# Notebook on a minibinder for a cupin-domain protein

The binder covers a patch of the target built from neighbouring β-strands and the loops beside them. The patch is mixed: small and greasy spots lie next to polar groups, with two basic side chains at one side and an acidic one in a loop. The target is a cupin type-2 domain-containing protein from leotiomyceta; cupins are named for their barrel-shaped β fold. Everything said here about structure or binding was computed, and none of it was measured.

Target sequence: MPESTIIEGSSNGGNTTSQPTATFTGNVYVDLIHKDDQAAIANVTFTPCARTHWHTHGQGQFLKVVAGAGWICDKGSQPRRIKTGDVIWAPAGTTHWHGADDGSILTHLVVGLGNTTWHDAVTDEEYGNKQ

Starting minibinder sequence: MSEEEKRREVEEDLRKAKEFYEKLKEVKEAKGNIKRREELFKLLREEAIEKSGIEVAFDPYTGEFWAIFYLKKGMLILDIDEFMEVFEEFLKKQ

In silico complex, binder last:
Amino acid sequence: MPESTIIEGSSNGGNTTSQPTATFTGNVYVDLIHKDDQAAIANVTFTPCARTHWHTHGQGQFLKVVAGAGWICDKGSQPRRIKTGDVIWAPAGTTHWHGADDGSILTHLVVGLGNTTWHDAVTDEEYGNKQ
Amino acid sequence: MSEEEKRREVEEDLRKAKEFYEKLKEVKEAKGNIKRREELFKLLREEAIEKSGIEVAFDPYTGEFWAIFYLKKGMLILDIDEFMEVFEEFLKKQ
Repeated sequence: MPESTIIEGSSNGGNTTSQPTATFTGNVYVDLIHKDDQAAIANVTFTPCARTHWHTHGQGQFLKVVAGAGWICDKGSQPRRIKTGDVIWAPAGTTHWHGADDGSILTHLVVGLGNTTWHDAVTDEEYGNKQ
Repeated sequence: MSEEEKRREVEEDLRKAKEFYEKLKEVKEAKGNIKRREELFKLLREEAIEKSGIEVAFDPYTGEFWAIFYLKKGMLILDIDEFMEVFEEFLKKQ
């Protein structure tokens, strides 16, 4: 029978912190909390100007901004500002990027559902559209 | 690296940290004044970018302010209000 898992907050998720480069631009810390076939849960911290590549979550993505300020941009749309306290739900099949503002960090909790399809890097020009 | 080269690097790093700390004291004193902190952020950002491995960050909605130290393996992000308070309390106990 499946069981619930408790991951203690003081353990920093119990997983190794990583600085991925293949799917992010700039300096990004990923503190993985949980990962299985259904979901990946992490705290992610972006330094100023850092951001994801364009990506799509097969079953959707939840974000909770816990510190700082930044941007989210759905493909074909203008970037929208996000800030501490904001919750973002990206439905299955949404292609977007998100990341820190020019002058702030951004820390968010992420719950990614299903597989993630990573696309191209967000260029400096595309990132600049946030202004 | 020779012992003398290591000592010089440590002394230089300490000098940089003291200069940065003195400028951050003004940021701490401006707690609660988001406009003043924004002014200080713009000034310090130009200086911090010129200094290898150090960056500042500022949240214009909350007034939170961070110093970021880029290390060989990782980075250290310090909230100014928490860091300065703890550091100053530690020094008082010396």

In the starting model, helix 2 of the binder placed Phe41 against the target's Gly103 and Arg45 by the target's Asp102. The binder's three strands supplied most of the rest. Phe58 in strand 1 paired backbone to backbone with the target's Gly103, while other strand residues reached the target's Asn27, Tyr29, Thr47, Pro48, Gly68 and Ile105. Tyr61, in a binder loop, lay over the target's Ala69, Arg81 and Lys83. Each trial below was compared with the current lead, which at first was this design.

## The binder's first two strands, near Gly68 and Pro48

Trial 1 combined two mutations, Asp59→Asn and Gly74→Ser. Asp59, in strand 1, packed against the target's Gly68; Gly74, in a loop, made only slight contact with the target's Gln19 and Tyr29. If I had to sum up the pair in a word, it would be worse, and by a wide predicted margin, so the current lead stayed. Asn59 kept its packing and its side chain gained a hydrogen bond to the backbone of Gly68, but Ser74 touched nothing steadily. The neighbouring Met75 lost its backbone hydrogen bond to the target's Tyr29, which may be part of the cost. The two mutations cannot be judged separately.

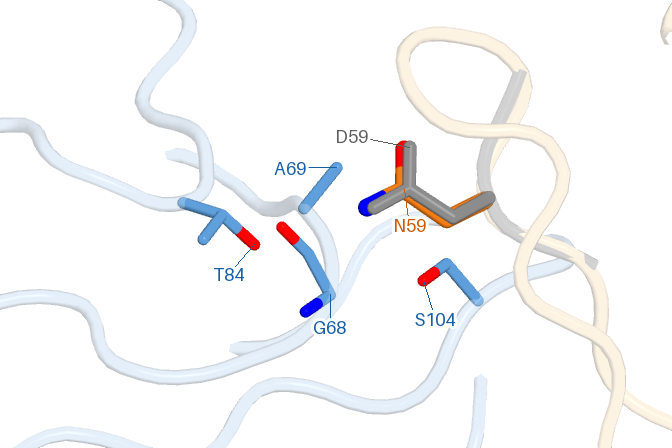
Close-up of Asp59→Asn, with the old side chain in gray, the new one in orange and the target's Gly68, Ala69, Thr84 and Ser104 in blue. The close-ups each come from a single predicted structure, whose polar contacts are dashed; only those that persist from model to model count as bonds in the text.

Trial 2 was Glu64→Asp, in strand 2, where the glutamate had no steady contact with the target. With this mutation made, the binder was predicted to bind the target about equally well, and the current lead was kept. Asp64 had no steady contact either. A swap between two acidic residues away from the target would be expected to matter little.

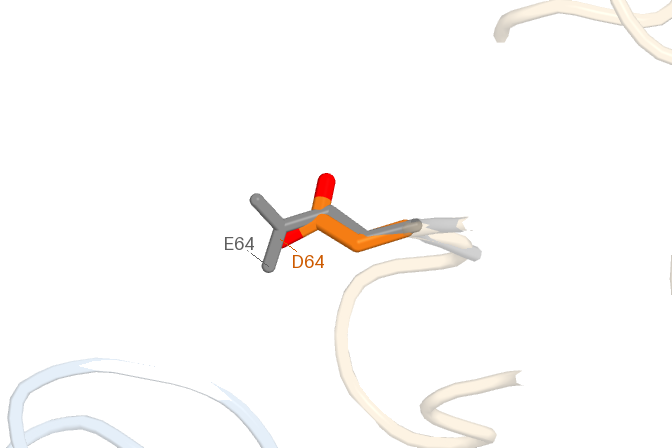
Close-up of Glu64→Asp, with no target residue close enough to be drawn.

Trial 3 was Ile68→Tyr. Ile68, in strand 2, packed on the target's Thr47 and Pro48. For the binder in complex with the target, the Tyr68 variant was predicted to be a strongly affinity-reducing change, and it was dropped. The model gave no reliable placement for the new complex, so its contacts are unknown. Tyrosine is much bulkier than isoleucine, and may not have fitted there.

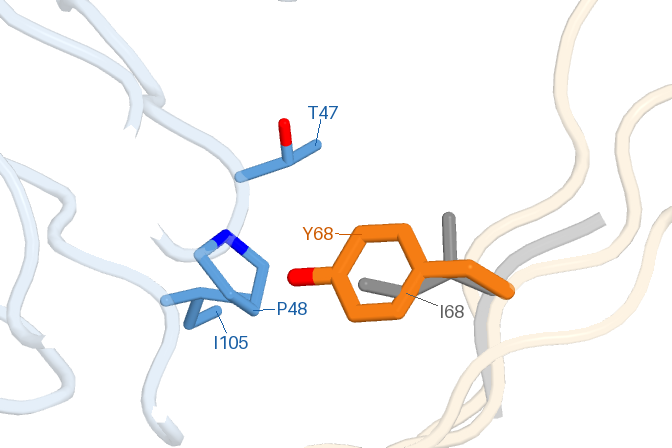
Close-up of Ile68→Tyr, the variant laid onto the earlier design's pose, with the target's Thr47, Pro48 and Ile105.

Trial 4 was Glu55→Val, in strand 1, where the glutamate packed on the target's Pro48. The predicted effect on binding was negative, and large; the current lead stood. No trustworthy pose came out for Val55. The mutation removed a negative charge, which may have mattered, though the contact with proline does not show why.

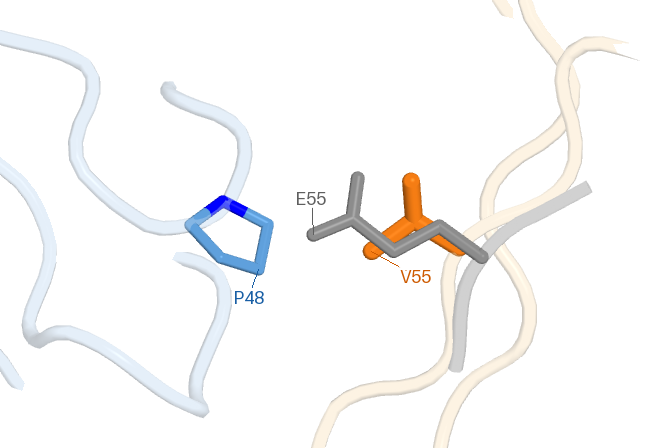
Close-up of Glu55→Val, the variant laid onto the earlier design's pose, with the target's Pro48.

## The basic corner and the strand beside Tyr29

Trial 5 paired Tyr61→His with Ile77→Val. Tyr61 packed on the target's Ala69, Arg81 and Lys83 and hydrogen-bonded to Arg81. Ile77, in strand 3, only grazed the target's Thr45 and Ile105. Incorporating both was predicted to reduce affinity greatly, and neither was carried forward. The variant's pose was too uncertain to read. Histidine's smaller ring may have covered the basic corner less well, but the valine could share the blame.

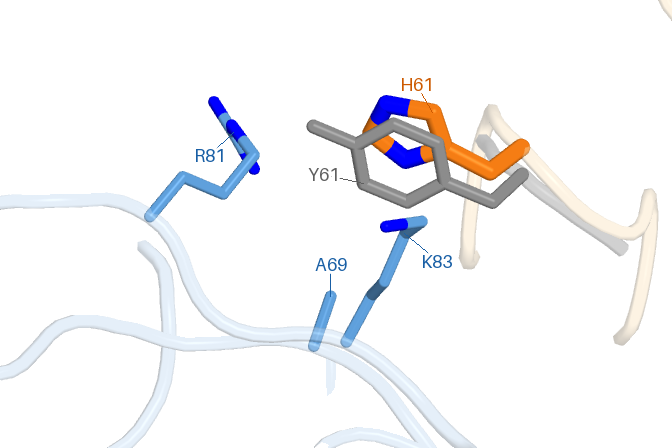
Close-up of Tyr61→His, the variant laid onto the earlier design's pose, with the target's Ala69, Arg81 and Lys83.

Trial 6 joined Glu38→Arg, in helix 2, to Met75→Phe, in strand 3. Glu38 had no steady contact with the target. Met75 packed on the target's Tyr29 and Thr47, and its backbone hydrogen-bonded to Tyr29. If I had to sum up this pair in a word, it would be better, as predicted, and the double variant became the current lead. Phe75 kept the backbone bond and spread its packing over Gln19, Asn27, Val28, Tyr29 and Thr47, while Ile77 now packed on Ile105. Arg38 still touched nothing. The contacts suggest that the larger aromatic side chain helped, but the arginine's share was never isolated.

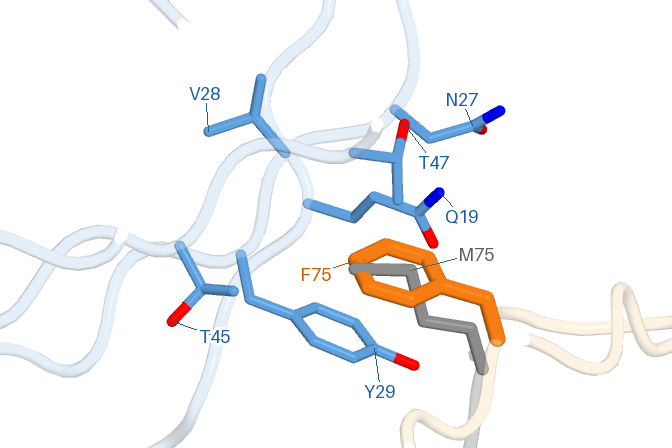
Close-up of Met75→Phe, with the target's Gln19, Asn27, Val28, Tyr29, Thr45 and Thr47.

Trial 7 made Trp66→Phe and Ile68→Gln together, both in strand 2. Trp66 packed on the target's Ile105, and Ile68 on Thr47 and Pro48. With both mutations made, the binder was predicted to bind the target far worse, so the current lead held. No dependable contacts could be read. One mutation shrank an aromatic side chain and the other put a polar group in place of a greasy one; either could have hurt.

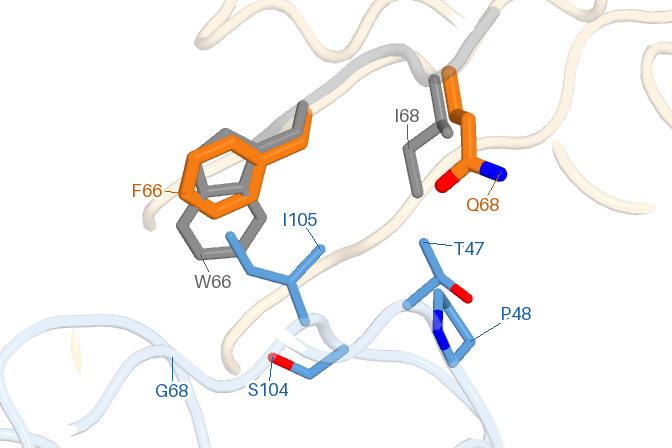
Close-up of Trp66→Phe and Ile68→Gln, the variant laid onto the earlier design's pose, with the target's Thr47, Pro48, Gly68, Ser104 and Ile105.

## The Asp102 loop and positions off the interface

Trial 8 combined Arg45→Gln with Asp59→Asn. The side chain of Arg45, in helix 2, hydrogen-bonded to the backbone of the target's Asp102; Asp59 packed on Gly68. For the binder in complex with the target, the double variant was predicted to be a strongly affinity-reducing change, and it was set aside. The model was unsure how this variant would sit. Glutamine lacks arginine's positive charge, which would suit a site beside an aspartate, but the Asn59 mutation clouds the reading.

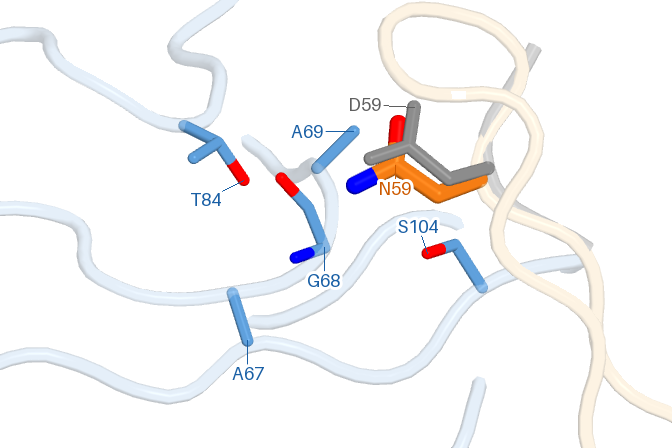
Close-up of Asp59→Asn, the variant laid onto the earlier design's pose, with the target's Ala67, Gly68, Ala69, Thr84 and Ser104.

Trial 9 was Ala67→Gly, in strand 2, at a residue with no steady contact with the target. The predicted effect on binding was positive, and Gly67 entered the current lead. The glycine made no steady contact either, and no other contact changed, so the interface does not explain the gain.

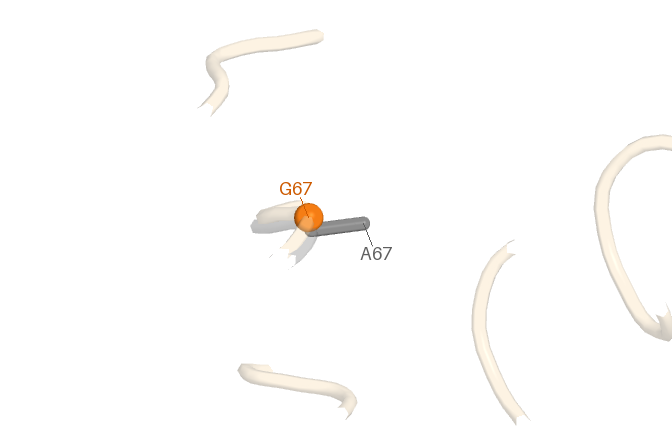
Close-up of Ala67→Gly, with no target residue close enough to be drawn.

Trial 10 returned to two earlier positions with Arg45→Tyr and Asp59→Leu. Arg45 still hydrogen-bonded to the backbone of the target's Asp102, and Asp59 still packed on Gly68. Incorporating both was predicted to reduce affinity greatly, and the current lead was unchanged. The new contacts could not be trusted. Both mutations removed a charge, which is a plausible cause, though the two effects cannot be separated.

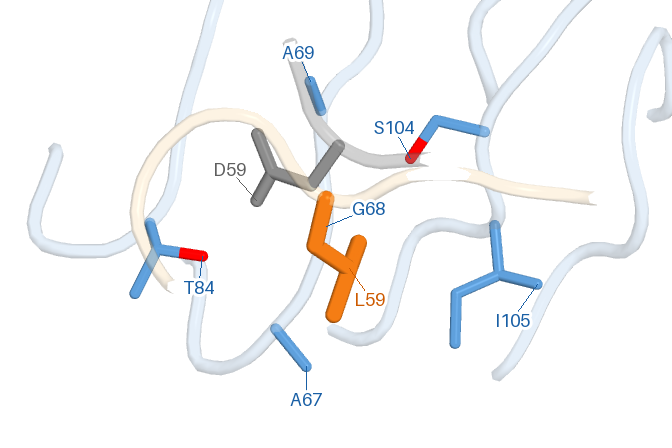
Close-up of Asp59→Leu, the variant laid onto the earlier design's pose, with the target's Ala67, Gly68, Ala69, Thr84, Ser104 and Ile105.

Trial 11 was Lys72→Ser, in a loop, where the lysine had no steady contact with the target. If I had to sum up Lys72→Ser in a word, it would be better, again as a prediction, and it joined the current lead. Ser72 made no steady contact itself. Elsewhere, Arg45 gained a salt bridge with the target's Asp102, which may account for some of the gain, though how the loop mutation led to it is unclear.

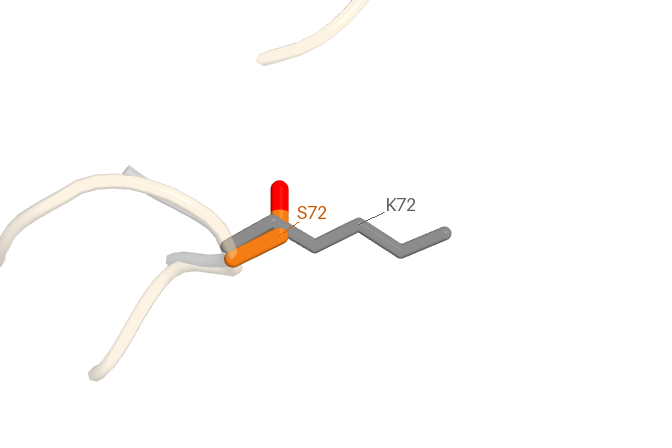
Close-up of Lys72→Ser, with no target residue close enough to be drawn.

## The strands facing Pro48, Ser104 and Thr47

Trial 12 was Glu55→Phe, replacing the glutamate that packed on the target's Pro48. With this mutation made, the binder was predicted to bind the target far worse, and Glu55 was retained. The pose was again unreliable. Like valine before it, phenylalanine is greasy and uncharged, so the loss of glutamate's charge is a reasonable suspect.

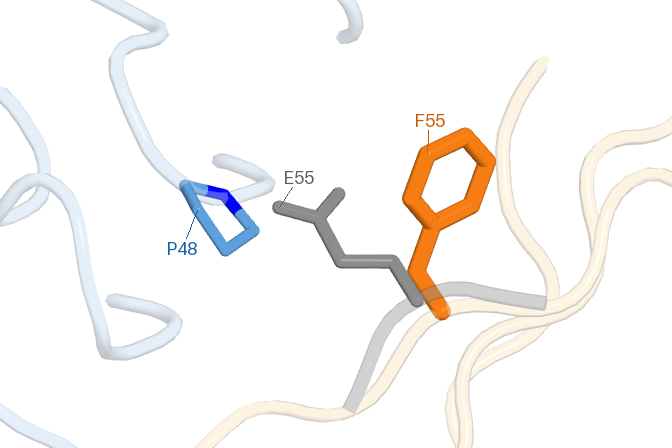
Close-up of Glu55→Phe, the variant laid onto the earlier design's pose, with the target's Pro48.

Trial 13 combined Ala57→Trp with Ile77→Tyr. Ala57, in strand 1, packed on the target's Ser104, and Ile77 on Ile105. For the binder in complex with the target, the double variant was predicted to be a strongly affinity-reducing change, and it was rejected. Its contacts could not be assigned with confidence. Both new side chains are much larger than the old ones, so crowding is likely, from one or both.

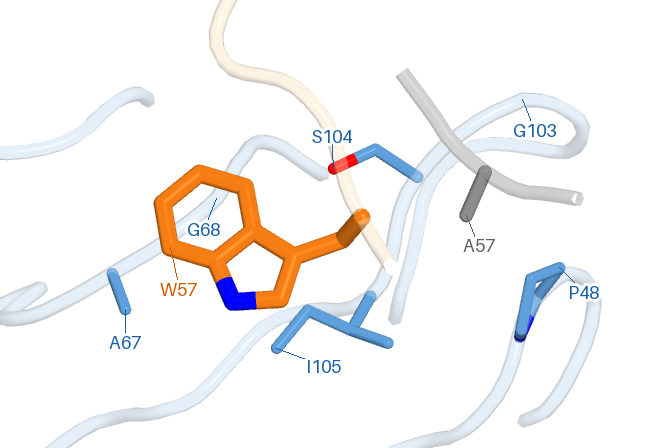
Close-up of Ala57→Trp, with the target's Pro48, Ala67, Gly68, Gly103, Ser104 and Ile105.

Trial 14 was Tyr70→Phe, in strand 2, where the tyrosine packed on the target's Asn27 and Thr47. The predicted effect on binding was negative, and large, so Tyr70 stayed in the current lead. Phe70 packed on Tyr29 instead. Arg45 lost its salt bridge with Asp102, and Ile68 its packing on Pro48. Only a hydroxyl had been removed, which suggests that this polar group suited the site beside asparagine and threonine.

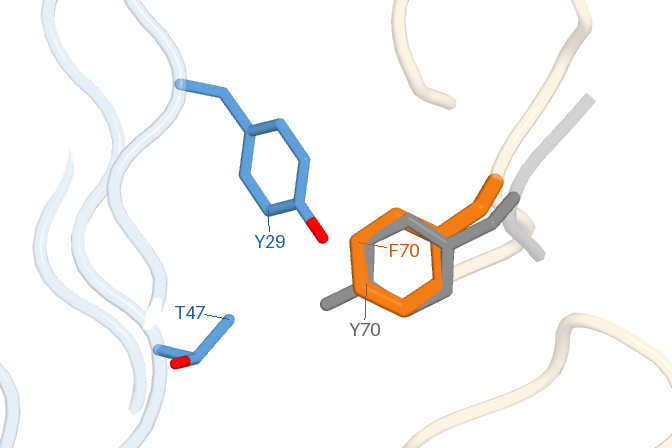
Close-up of Tyr70→Phe, the old binder laid onto the new pose, with the target's Tyr29 and Thr47.

Trial 15 paired Ala57→Trp with Asp59→Ser. Ala57 packed on the target's Ser104, and Asp59 on Gly68. Incorporating both was predicted to reduce affinity greatly, and the current lead remained. No clear pose emerged. The bulk of tryptophan is again a likely problem, but the serine also removed a charge, so the cause stays open.

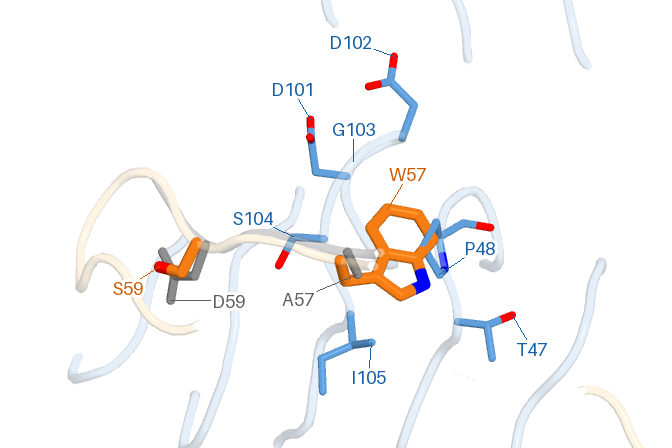
Close-up of Ala57→Trp and Asp59→Ser, the variant laid onto the earlier design's pose, with the target's Thr47, Pro48, Asp101, Asp102, Gly103, Ser104 and Ile105.

## Tyr61 and Tyr70 against the basic and polar spots

Trial 16 was Tyr61→Asp. In the current lead, Tyr61 packed on the target's Ala69 and Lys83 and hydrogen-bonded to Arg81. If I had to sum up Tyr61→Asp in a word, it would be worse, by a plain rather than a large predicted margin, and the tyrosine was kept. Asp61 formed a salt bridge with Arg81 and still packed on Lys83, and Phe75 regained contact with Gln19. But the packing on Ala69 was gone, as was the salt bridge between Arg45 and Asp102. The new charge pairing probably did not repay the loss of the broad aromatic ring.

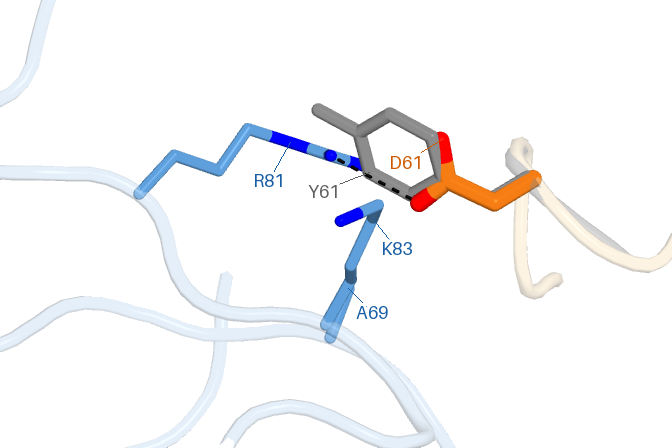
Close-up of Tyr61→Asp, with the target's Ala69, Arg81 and Lys83.

Trial 17 was Tyr61→Lys, replacing the same contacts with Ala69, Lys83 and Arg81. With this mutation made, the binder was predicted to bind the target far worse, and Tyr61 stayed. The pose was not clear enough to interpret. A positive charge beside the target's arginine and lysine would be expected to repel them.

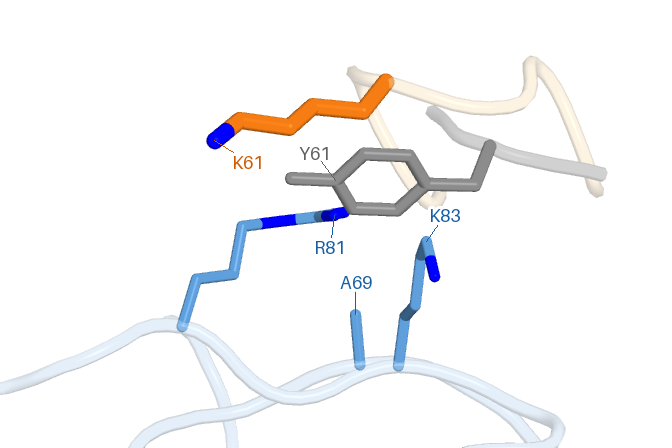
Close-up of Tyr61→Lys, with the target's Ala69, Arg81 and Lys83.

Trial 18 was Tyr70→Arg, at the residue packed on the target's Asn27 and Thr47. For the binder in complex with the target, the Arg70 variant was predicted to be a strongly affinity-reducing change, and it was not adopted. Arg70 only brushed Asn27, and Arg45 lost its salt bridge with Asp102. Arginine is polar but lacks an aromatic ring, which probably left the site poorly filled.

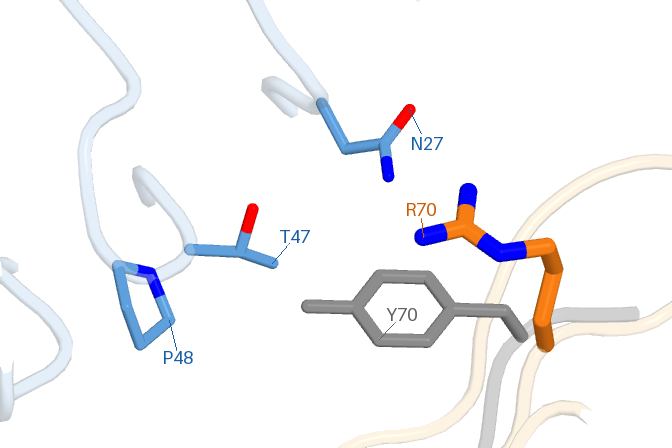
Close-up of Tyr70→Arg, with the target's Asn27, Thr47 and Pro48.

The best design overall was therefore the lead left by trial 11, carrying Glu38→Arg, Met75→Phe, Ala67→Gly and Lys72→Ser. It was predicted to bind far better than the starting design, with a confident modelled interface.

Final minibinder sequence: MSEEEKRREVEEDLRKAKEFYEKLKEVKEAKGNIKRRRELFKLLREEAIEKSGIEVAFDPYTGEFWGIFYLSKGFLILDIDEFMEVFEEFLKKQ

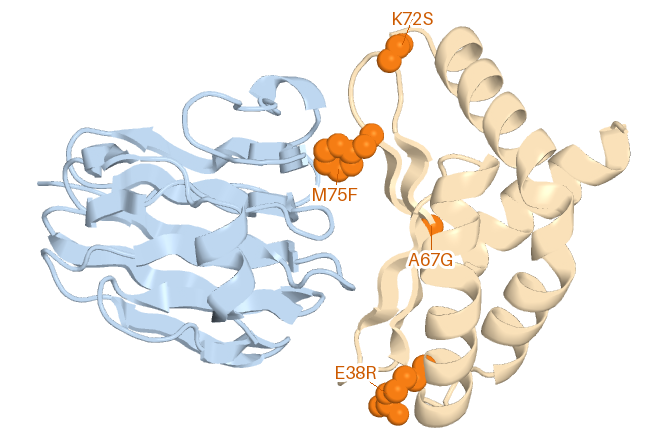
The whole final complex, with the target in pale blue, the binder in pale orange and the side chains that differ from the start shown as orange spheres.

## What this surface wants from a binder

The predictions favor a tyrosine at position 61, where its ring and hydroxyl together serve Ala69, Lys83 and Arg81. Aspartate was the milder loss there and lysine a large one; histidine also failed, though in company. They favor tyrosine at 70 too, since neither a ring without the hydroxyl nor a charged chain without the ring held up beside Asn27 and Thr47.

At 68, a mid-sized greasy side chain suits Thr47 and Pro48: tyrosine failed alone, and glutamine failed alongside a change at Trp66. Keeping Trp66 against Ile105 is sensible but less certain, because it was never tested by itself. At 75, a large aromatic residue by Tyr29 and its neighbours looks favorable, with the caveat that it arrived together with Arg38.

Charge seems to matter at the edges. Glu55 outperformed both greasy replacements. Arg45 suits the acidic Asp102, and Asp59 is best left alone, but every test of those two came with another mutation. Small Ala57 appears right beside Ser104, since tryptophan failed twice, each time in company. Ile77 is also worth keeping by Ile105, with the same doubt. Phe41 and Phe58, both at Gly103, were never varied.

What to avoid, then, is extra bulk at 57 or 68, positive charge at 61, and loss of charge at 55. Positions off the interface still deserve attention: Gly67 and Ser72 were each predicted to help without touching the target.